The target is an acyl carrier protein from Mycobacteroides, or possibly one domain of it. Its sequence is: MNSGNGTVHGVHEIIRGLAPLRRDEIATTDRIIDDLGYDSVRAVELCVVLEMEFELRPITETEAIGMRTVGDVVGLVLERIASSSNDECLS

The site is a mostly helical surface with a hydrophobic patch bordered by glutamates. The binder is a nanobody, which starts as: QVQLVESGGGLVQAGDSLRLSCAASGRTDTFLWLGWFRQAPGKERERVASINSVIDSIDYADSVKGRFTISRDNAKRTLYLQMNTLKPEDTAVYYCAAVSESTRAYWGQGTQVTVSS

Structure prediction before any mutation:
């Protein structure tokens, strides 16, 4: 599994690119709303772009509410990718 | 509202080429993400190729790398999938999809591609 570092970078770049408040770099502890300026529309945009880019099942409203920081978003994406690998045939 | 209409599918023989088109109508604008998916009978839908405008990247499924090329023409508001060296396993309904600034994913109705040996 060579995608972990590339996935983290990809998620970071998507978050930064959609962020209403401009930042040269973002940190895992940055808050999506309070630090990066996302509102509900931008948060939905983020979710849909992540779903399409990483082929994730739809992110529910409850899951989206729990994405308070950059690190939370990265964690959700990585968890979903790992779960997809576990759903493959065990043979 | 955005509407996506695919065209260019059909019945071809292994080794042939096809070019799929996806025309966007309605609001003309910034798409954050554009791509092609396909679904073969009895299988889950899979991403074939994508253009991610948020990070300026183009990506392909391993099964089509080197054979398929995604491109777009912003003036015509059209997304293309050039499919070369088609194989029977490429048989599927092909869907275009787009994410616009309106925060919704839009899907076309799909176009059938059938590759016979």

Residues are numbered sequentially along each chain, not by an antibody scheme. All structures and binding effects here are model predictions, and experiments might show something different.

At the start, the binder's CDR1 lays Leu32 against target Leu18, Glu45 and Val49, and Trp33 against target Met52. Binder Trp33 and Asn52 both hydrogen-bond to target Glu53. CDR2 covers target Glu13, Ile14, Gly17 and Leu18, CDR3 reaches target Val44 and Val48, and framework residues meet target Met52 and Glu55. Each candidate makes its substitutions in the best binder so far, called the reference.

If we make Val54Glu + Val99Met, do we lose affinity?

Yes, predicted affinity falls sharply. In the reference, Val54 of CDR2 rests on target Ile14, Gly17 and Leu18, and Val99 of CDR3 on target Val48 and Met52. The candidate cannot be placed reliably. Burying a charge in a nonpolar patch is a plausible cost, though the longer methionine may also contribute.

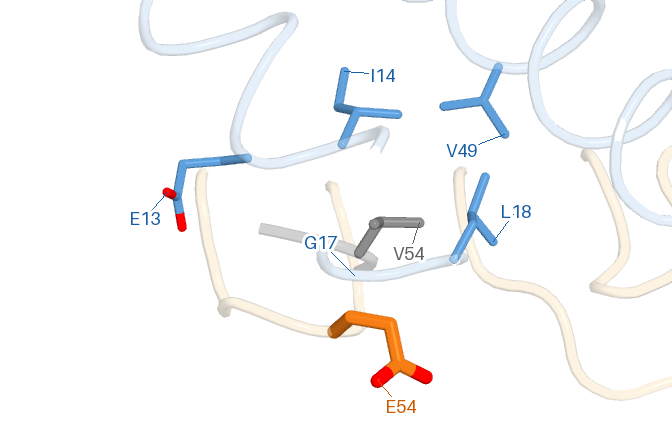
Val54Glu, laid onto the earlier pose, near target Ile14, Gly17 and Leu18, with the old side chain gray, the new one orange and target residues blue. Each close-up shows one of several predicted models, with close polar atoms joined by dashes; the discussion ignores those that don't recur across predictions.

What consequence does Val54Ile + Asp59Thr have for binding?

Binding is predicted to strengthen, and this candidate becomes the reference. Isoleucine keeps valine's contacts and, with one more carbon, also reaches target Val49. Threonine, also in CDR2, removes a negative charge beside target Glu53. Either change could explain the gain. Meanwhile, binder Arg47 trades its salt bridge with target Glu55 for a hydrogen bond to the backbone of target Glu53.

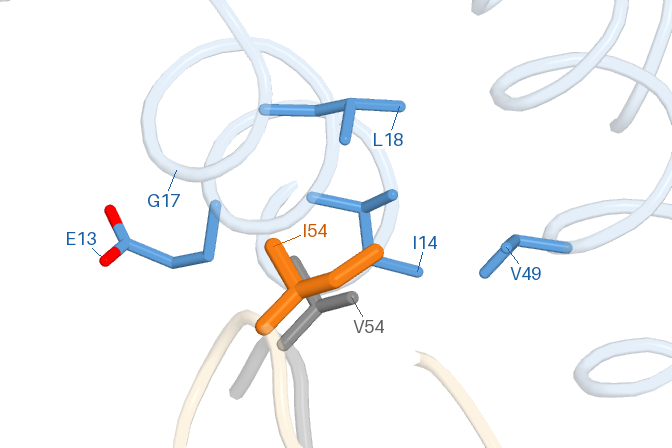
Val54Ile among target Glu13, Ile14, Gly17, Leu18 and Val49.

Is the effect of Ser100Gly on affinity positive, negative, or null?

Positive in the model, so the glycine is carried forward. This CDR3 serine has no stable contact with the target, and glycine only grazes target Glu45. The contacts do not explain the gain, although glycine's backbone freedom may let the loop settle more comfortably.

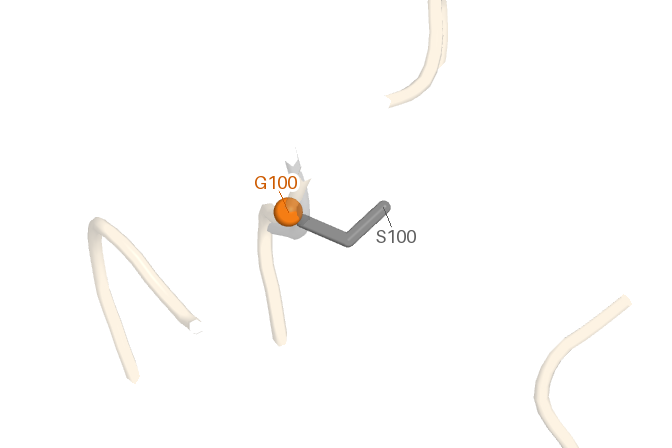
Ser100Gly, with no target residue near enough to be drawn.

Following Ser50Asn + Val99Tyr, how does the binder compare with the reference?

It is expected to bind far worse. Ser50 in CDR2 only brushes target Glu53, while binder Val99 now sits against target Val48 and Val49. No dependable pose emerges for the candidate. A tyrosine ring may be too large for the valine's space, but its effect cannot be separated from the asparagine's.

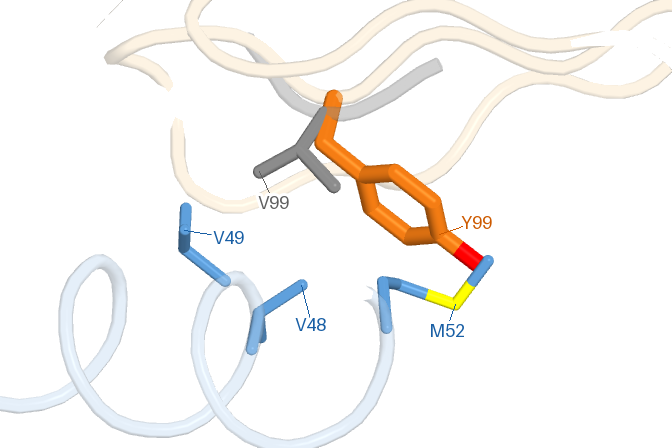
Val99Tyr beside target Val48, Val49 and Met52.

Does Ser50His + Ser102Ile help or hurt?

It hurts predicted binding badly. Histidine turns a faint contact with target Glu53 into packing and a hydrogen bond, while CDR3 position 102 skims target Glu45 as before. Elsewhere, binder Trp107 leaves target Met52, binder Val99 reaches it, and binder Arg47 rearranges its polar contacts. These mixed changes give no clear cause for so large a loss.

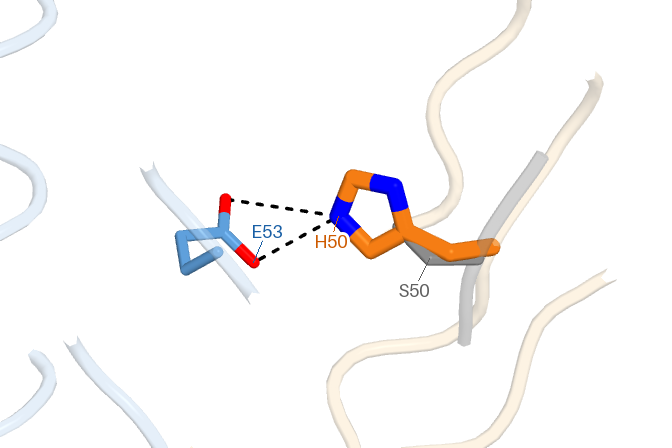
Ser50His next to target Glu53.

If we make Ala105Leu, do we lose affinity?

Yes, computed affinity drops steeply. Both side chains at this CDR3 position lie against target Met52, and the binder even gains contacts elsewhere, including the salt bridge from its Arg47 to target Glu55. The contacts leave the result unexplained, but leucine may crowd a spot that binder Trp33, Phe37 and Trp107 already share.

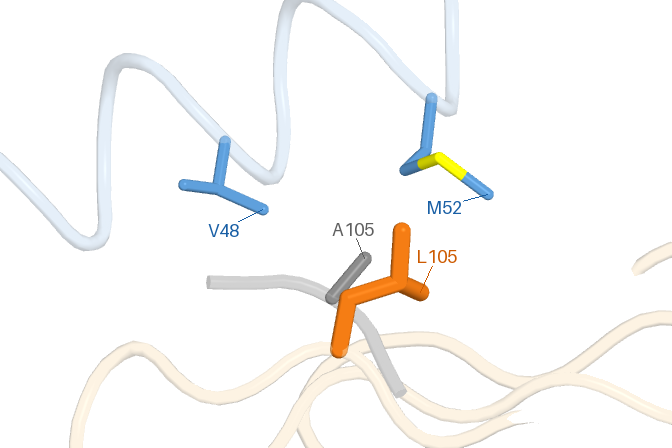
Ala105Leu with target Val48 and Met52.

What consequence does Asn52Gln have for binding?

Modelled binding becomes weaker. The CDR2 asparagine hydrogen-bonds to target Glu53, whereas glutamine, one carbon longer, bonds to the backbone of target Glu13 and leans on target Ile14. Although binder Ser50 picks up a bond to target Glu53, binder Ile54 loses target Ile14 and Gly17, and binder Leu32 loses target Val49. The longer amide seems to disturb its neighbors' packing.

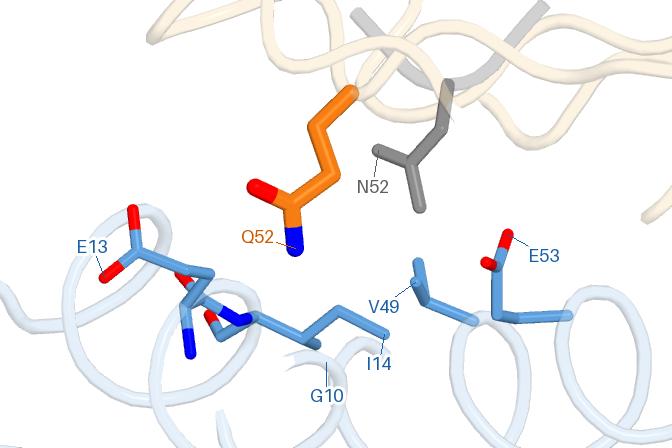
Asn52Gln with target Glu13, Ile14, Val49 and Glu53.

Is the effect of Trp33Tyr + Thr103Gly on affinity positive, negative, or null?

Strongly negative, the model predicts, and the candidate's position on the target is uncertain. In the reference, binder Trp33 presses on target Met52 and Glu53 and hydrogen-bonds to the latter, while Thr103 of CDR3 covers target Val44. Tyrosine has a smaller ring and a differently placed donor, and glycine has no side chain, so both contacts may suffer.

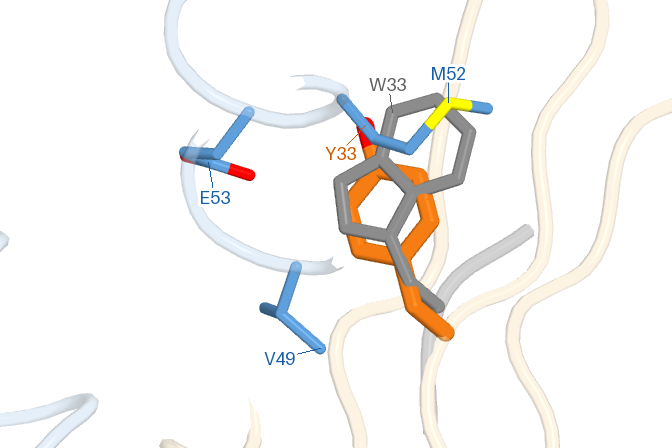
Trp33Tyr facing target Val49, Met52 and Glu53.

Following Trp33Phe + Arg104Leu, how does the binder compare with the reference?

Its predicted binding is much worse. Phenylalanine still lies against target Met52 and Glu53 but lacks the ring NH that makes tryptophan's hydrogen bond. In CDR3, leucine gives up arginine's slight touch on target Val48. Binder Leu32 and Ala105 also lose some packing, while binder Val99 and Thr103 gain some. The missing hydrogen bond is a reasonable suspect, though it is not tested alone.

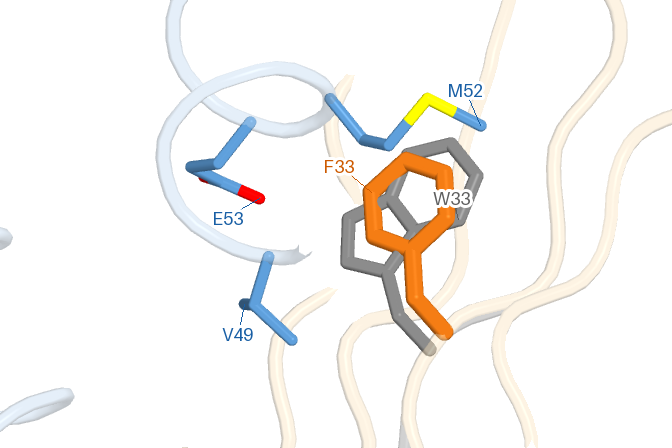
Trp33Phe beside target Val49, Met52 and Glu53.

Does Ser53Leu + Glu101Asp help or hurt?

It helps predicted binding, and both substitutions join the reference. Position 53 in CDR2 makes no lasting target contact with either side chain, and position 101 in CDR3 stays at the fringe of target Glu45. A shorter acid might ease repulsion there, or leucine might support its own loop, but the contacts show no reason for the gain.

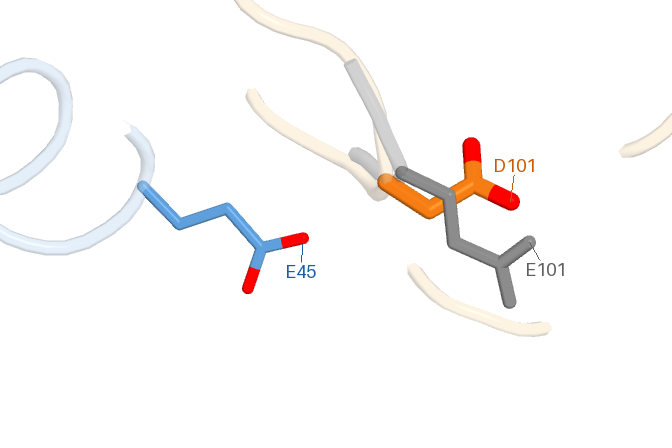
Glu101Asp near target Glu45.

If we make Leu32Pro + Thr59Val, do we lose affinity?

Yes, a large loss is predicted. Binder Leu32 spans target Leu18, Glu45 and Val49, whereas proline only grazes the last two and may also bend CDR1. Valine drops threonine's faint contacts with target Asn2 and Glu53, and binder Arg47 loses its backbone hydrogen bond to target Glu55. The lost leucine packing looks the likelier cause, although the substitutions come together.

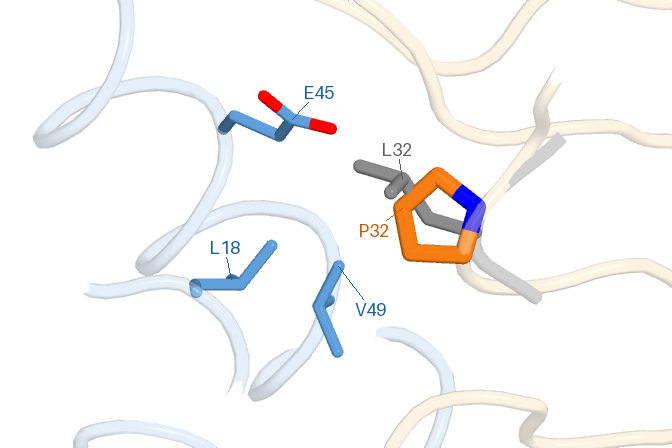
Leu32Pro with target Leu18, Glu45 and Val49.

What consequence does Thr103Asp have for binding?

Binding is computed to become far weaker. Threonine rests on target Val44, but with aspartate the nanobody adopts a different pose, in which this residue just brushes target Thr7 and Ile81. A carboxylate is probably unwelcome against a nonpolar side chain and so near the negative charge of target Glu45.

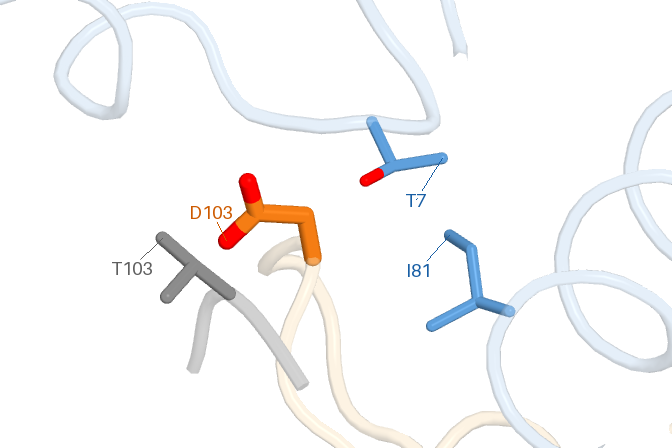
Thr103Asp near target Thr7 and Ile81, with the earlier binder laid onto the candidate's pose.

Is the effect of Ile54Pro on affinity positive, negative, or null?

Negative, and by a wide predicted margin. Isoleucine bridges target Ile14, Gly17, Leu18 and Val49, and the proline candidate finds no convincing pose. Proline has less reach and restricts the backbone, so it may both uncover this patch and distort CDR2.

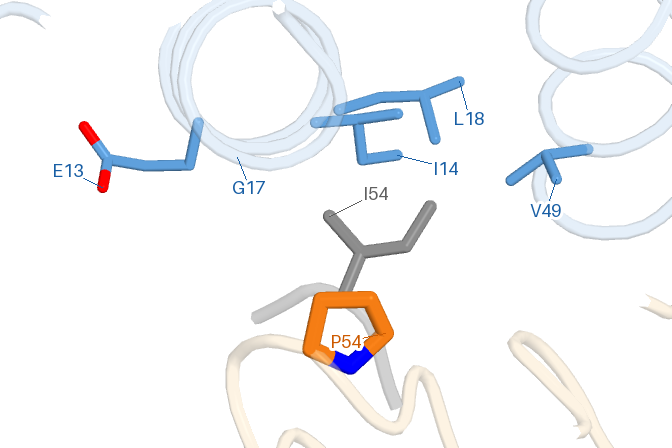
Ile54Pro, laid onto the earlier pose, among target Ile14, Gly17, Leu18 and Val49.

Following Ile54Leu, how does the binder compare with the reference?

It binds far worse in the model. Leucine keeps target Leu18 and Val49 but lets go of target Ile14 and Gly17. Since the two side chains are alike in size and hydrophobicity, shape is the likely explanation. Isoleucine and valine both branch at the first side-chain carbon, and both make the contacts that leucine misses.

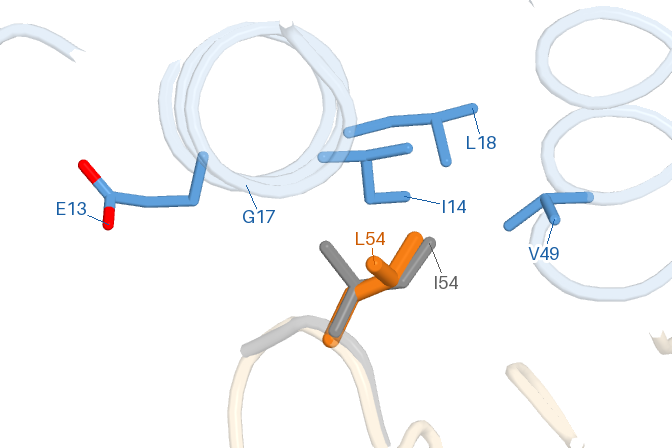
Ile54Leu among target Glu13, Ile14, Gly17, Leu18 and Val49.

Does Trp33Ser + Ser102Thr help or hurt?

It hurts, with much weaker binding expected and no trustworthy pose. Serine is too small to reproduce tryptophan's cover of target Met52 and Glu53. Binder Ser102 is only in marginal contact with target Glu45, so removing the ring probably matters more, though this pair cannot establish that.

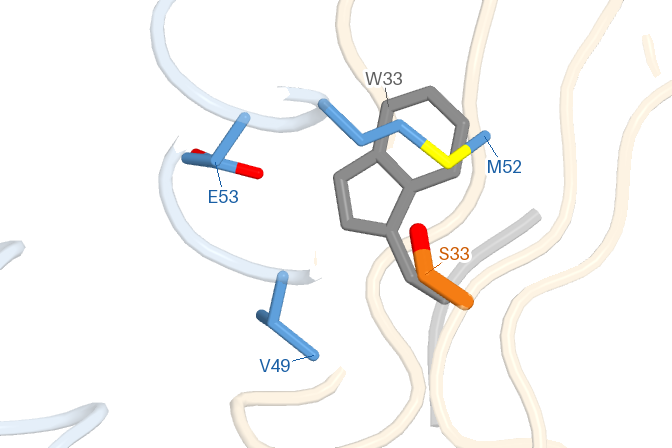
Trp33Ser facing target Val49, Met52 and Glu53.

If we make Trp33Phe + Thr59Asp, do we lose affinity?

Yes, modelled affinity falls a long way, and the pose is too uncertain to read contacts from. Both substitutions bear on target Glu53. Phenylalanine cannot donate tryptophan's hydrogen bond to it, and aspartate brings a like charge to where threonine lightly touches it. Either or both could be responsible.

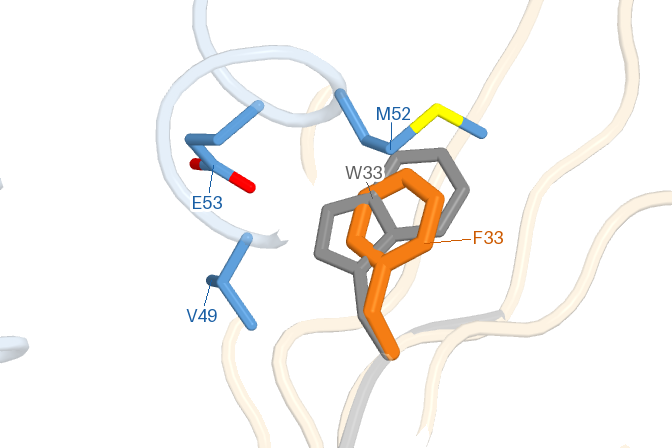
Trp33Phe, laid onto the earlier pose, beside target Val49, Met52 and Glu53.

What consequence does Asp101Lys + Thr103Val have for binding?

Predicted binding weakens. Valine has threonine's shape and preserves the contact with target Val44. Aspartate lies at the edge of target Glu45, but the longer lysine ends up near target Arg42, positive beside positive. That repulsion may account for the loss, although threonine's missing hydroxyl could matter too.

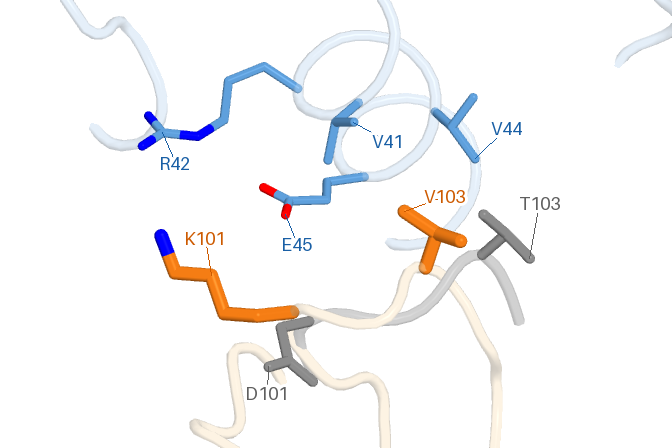
Asp101Lys + Thr103Val with target Val41, Arg42, Val44 and Glu45.

Is the effect of Leu32Ile + Asn52Tyr on affinity positive, negative, or null?

The computed effect is strongly negative. Isoleucine holds target Glu45 and Val49 but misses target Leu18. Tyrosine gives up the bond to target Glu53, bonds to the backbone of target Ile14 and Leu18, and lies on target Ile14, Gly17 and Val49. Binder Ile54 and Ile55 lose contacts on that same patch, suggesting that tyrosine, like glutamine earlier, competes with its neighbors.

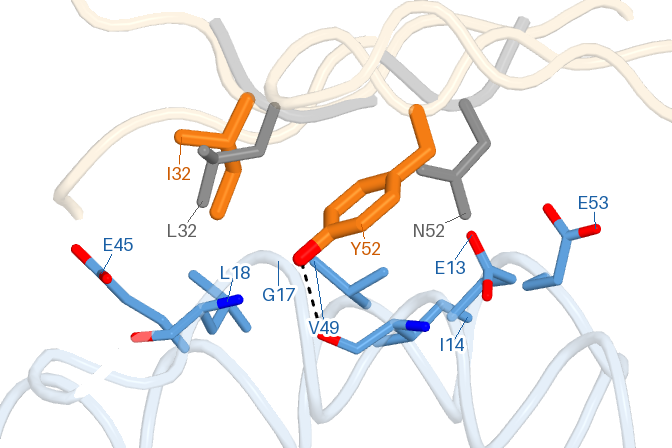
Leu32Ile + Asn52Tyr with target Ile14, Gly17, Leu18, Glu45, Val49 and Glu53.

Following Ile54Val + Thr59Asp, how does the binder compare with the reference?

It is predicted to bind worse. Both positions return to their starting residues: valine no longer reaches target Val49, and aspartate again sits near the like charge of target Glu53. This supports the earlier gain from the opposite pair, still without dividing the credit.

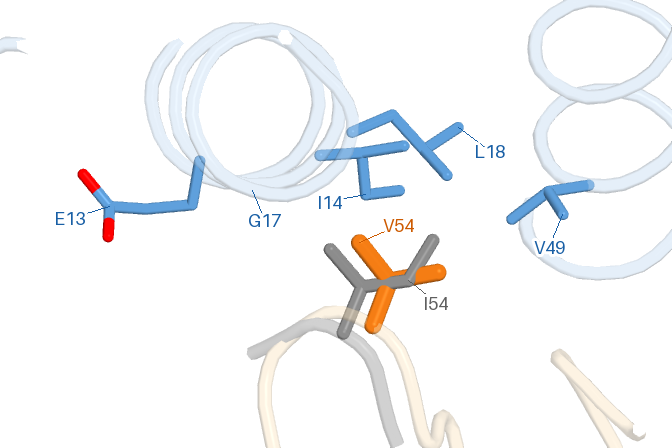
Ile54Val among target Glu13, Ile14, Gly17, Leu18 and Val49.

Which design comes out best?

It carries Ser53Leu + Val54Ile + Asp59Thr + Ser100Gly + Glu101Asp, has a confidently modelled interface, and is predicted to bind far better than the start. Its sequence is: QVQLVESGGGLVQAGDSLRLSCAASGRTDTFLWLGWFRQAPGKERERVASINLIIDSITYADSVKGRFTISRDNAKRTLYLQMNTLKPEDTAVYYCAAVGDSTRAYWGQGTQVTVSS

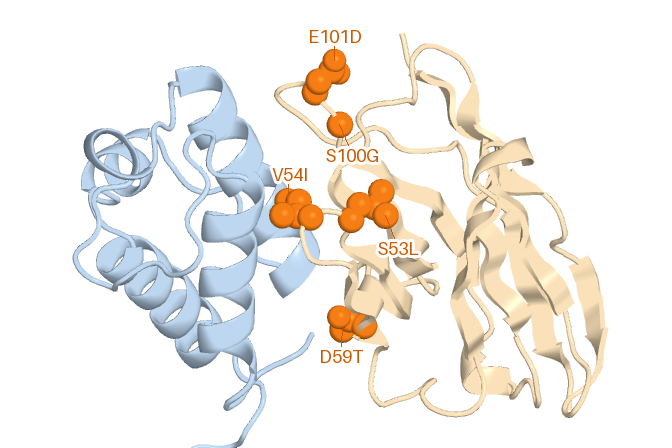
The whole final complex, with the target pale blue, the binder pale orange and the side chains that differ from the start as orange spheres.

What does this target want from a binder?

The predictions favor closely fitted nonpolar side chains over the hydrophobic patch. Binder Ile54 covers target Ile14, Gly17, Leu18 and Val49, supported by binder Leu32 and Ile55. Compact binder residues Val99 and Thr103 meet target Val44, Val48 and Val49, while binder Trp33, Phe37, Ala105 and Trp107 surround target Met52.

At the acidic edge, they favor hydrogen-bond donors: binder Trp33 and Asn52 for target Glu53, with neutral Thr59 nearby, and binder Arg47 for target Glu55 and the backbone of target Glu53. Binder Gly100 and the pair Leu53 and Asp101 are also favored, for reasons the contacts do not reveal.

On the binder, the predictions argue against an acid at 103, leucine or proline at 54, and extra bulk at 52 or 105. Paired substitutions suggest, less firmly, avoiding acids at 54 and 59, lysine at 101, larger residues at 50 and 99, and replacements for Leu32 or Trp33. Several candidates gain contacts and still lose predicted affinity, so a new contact deserves a check on what happens to its neighbors.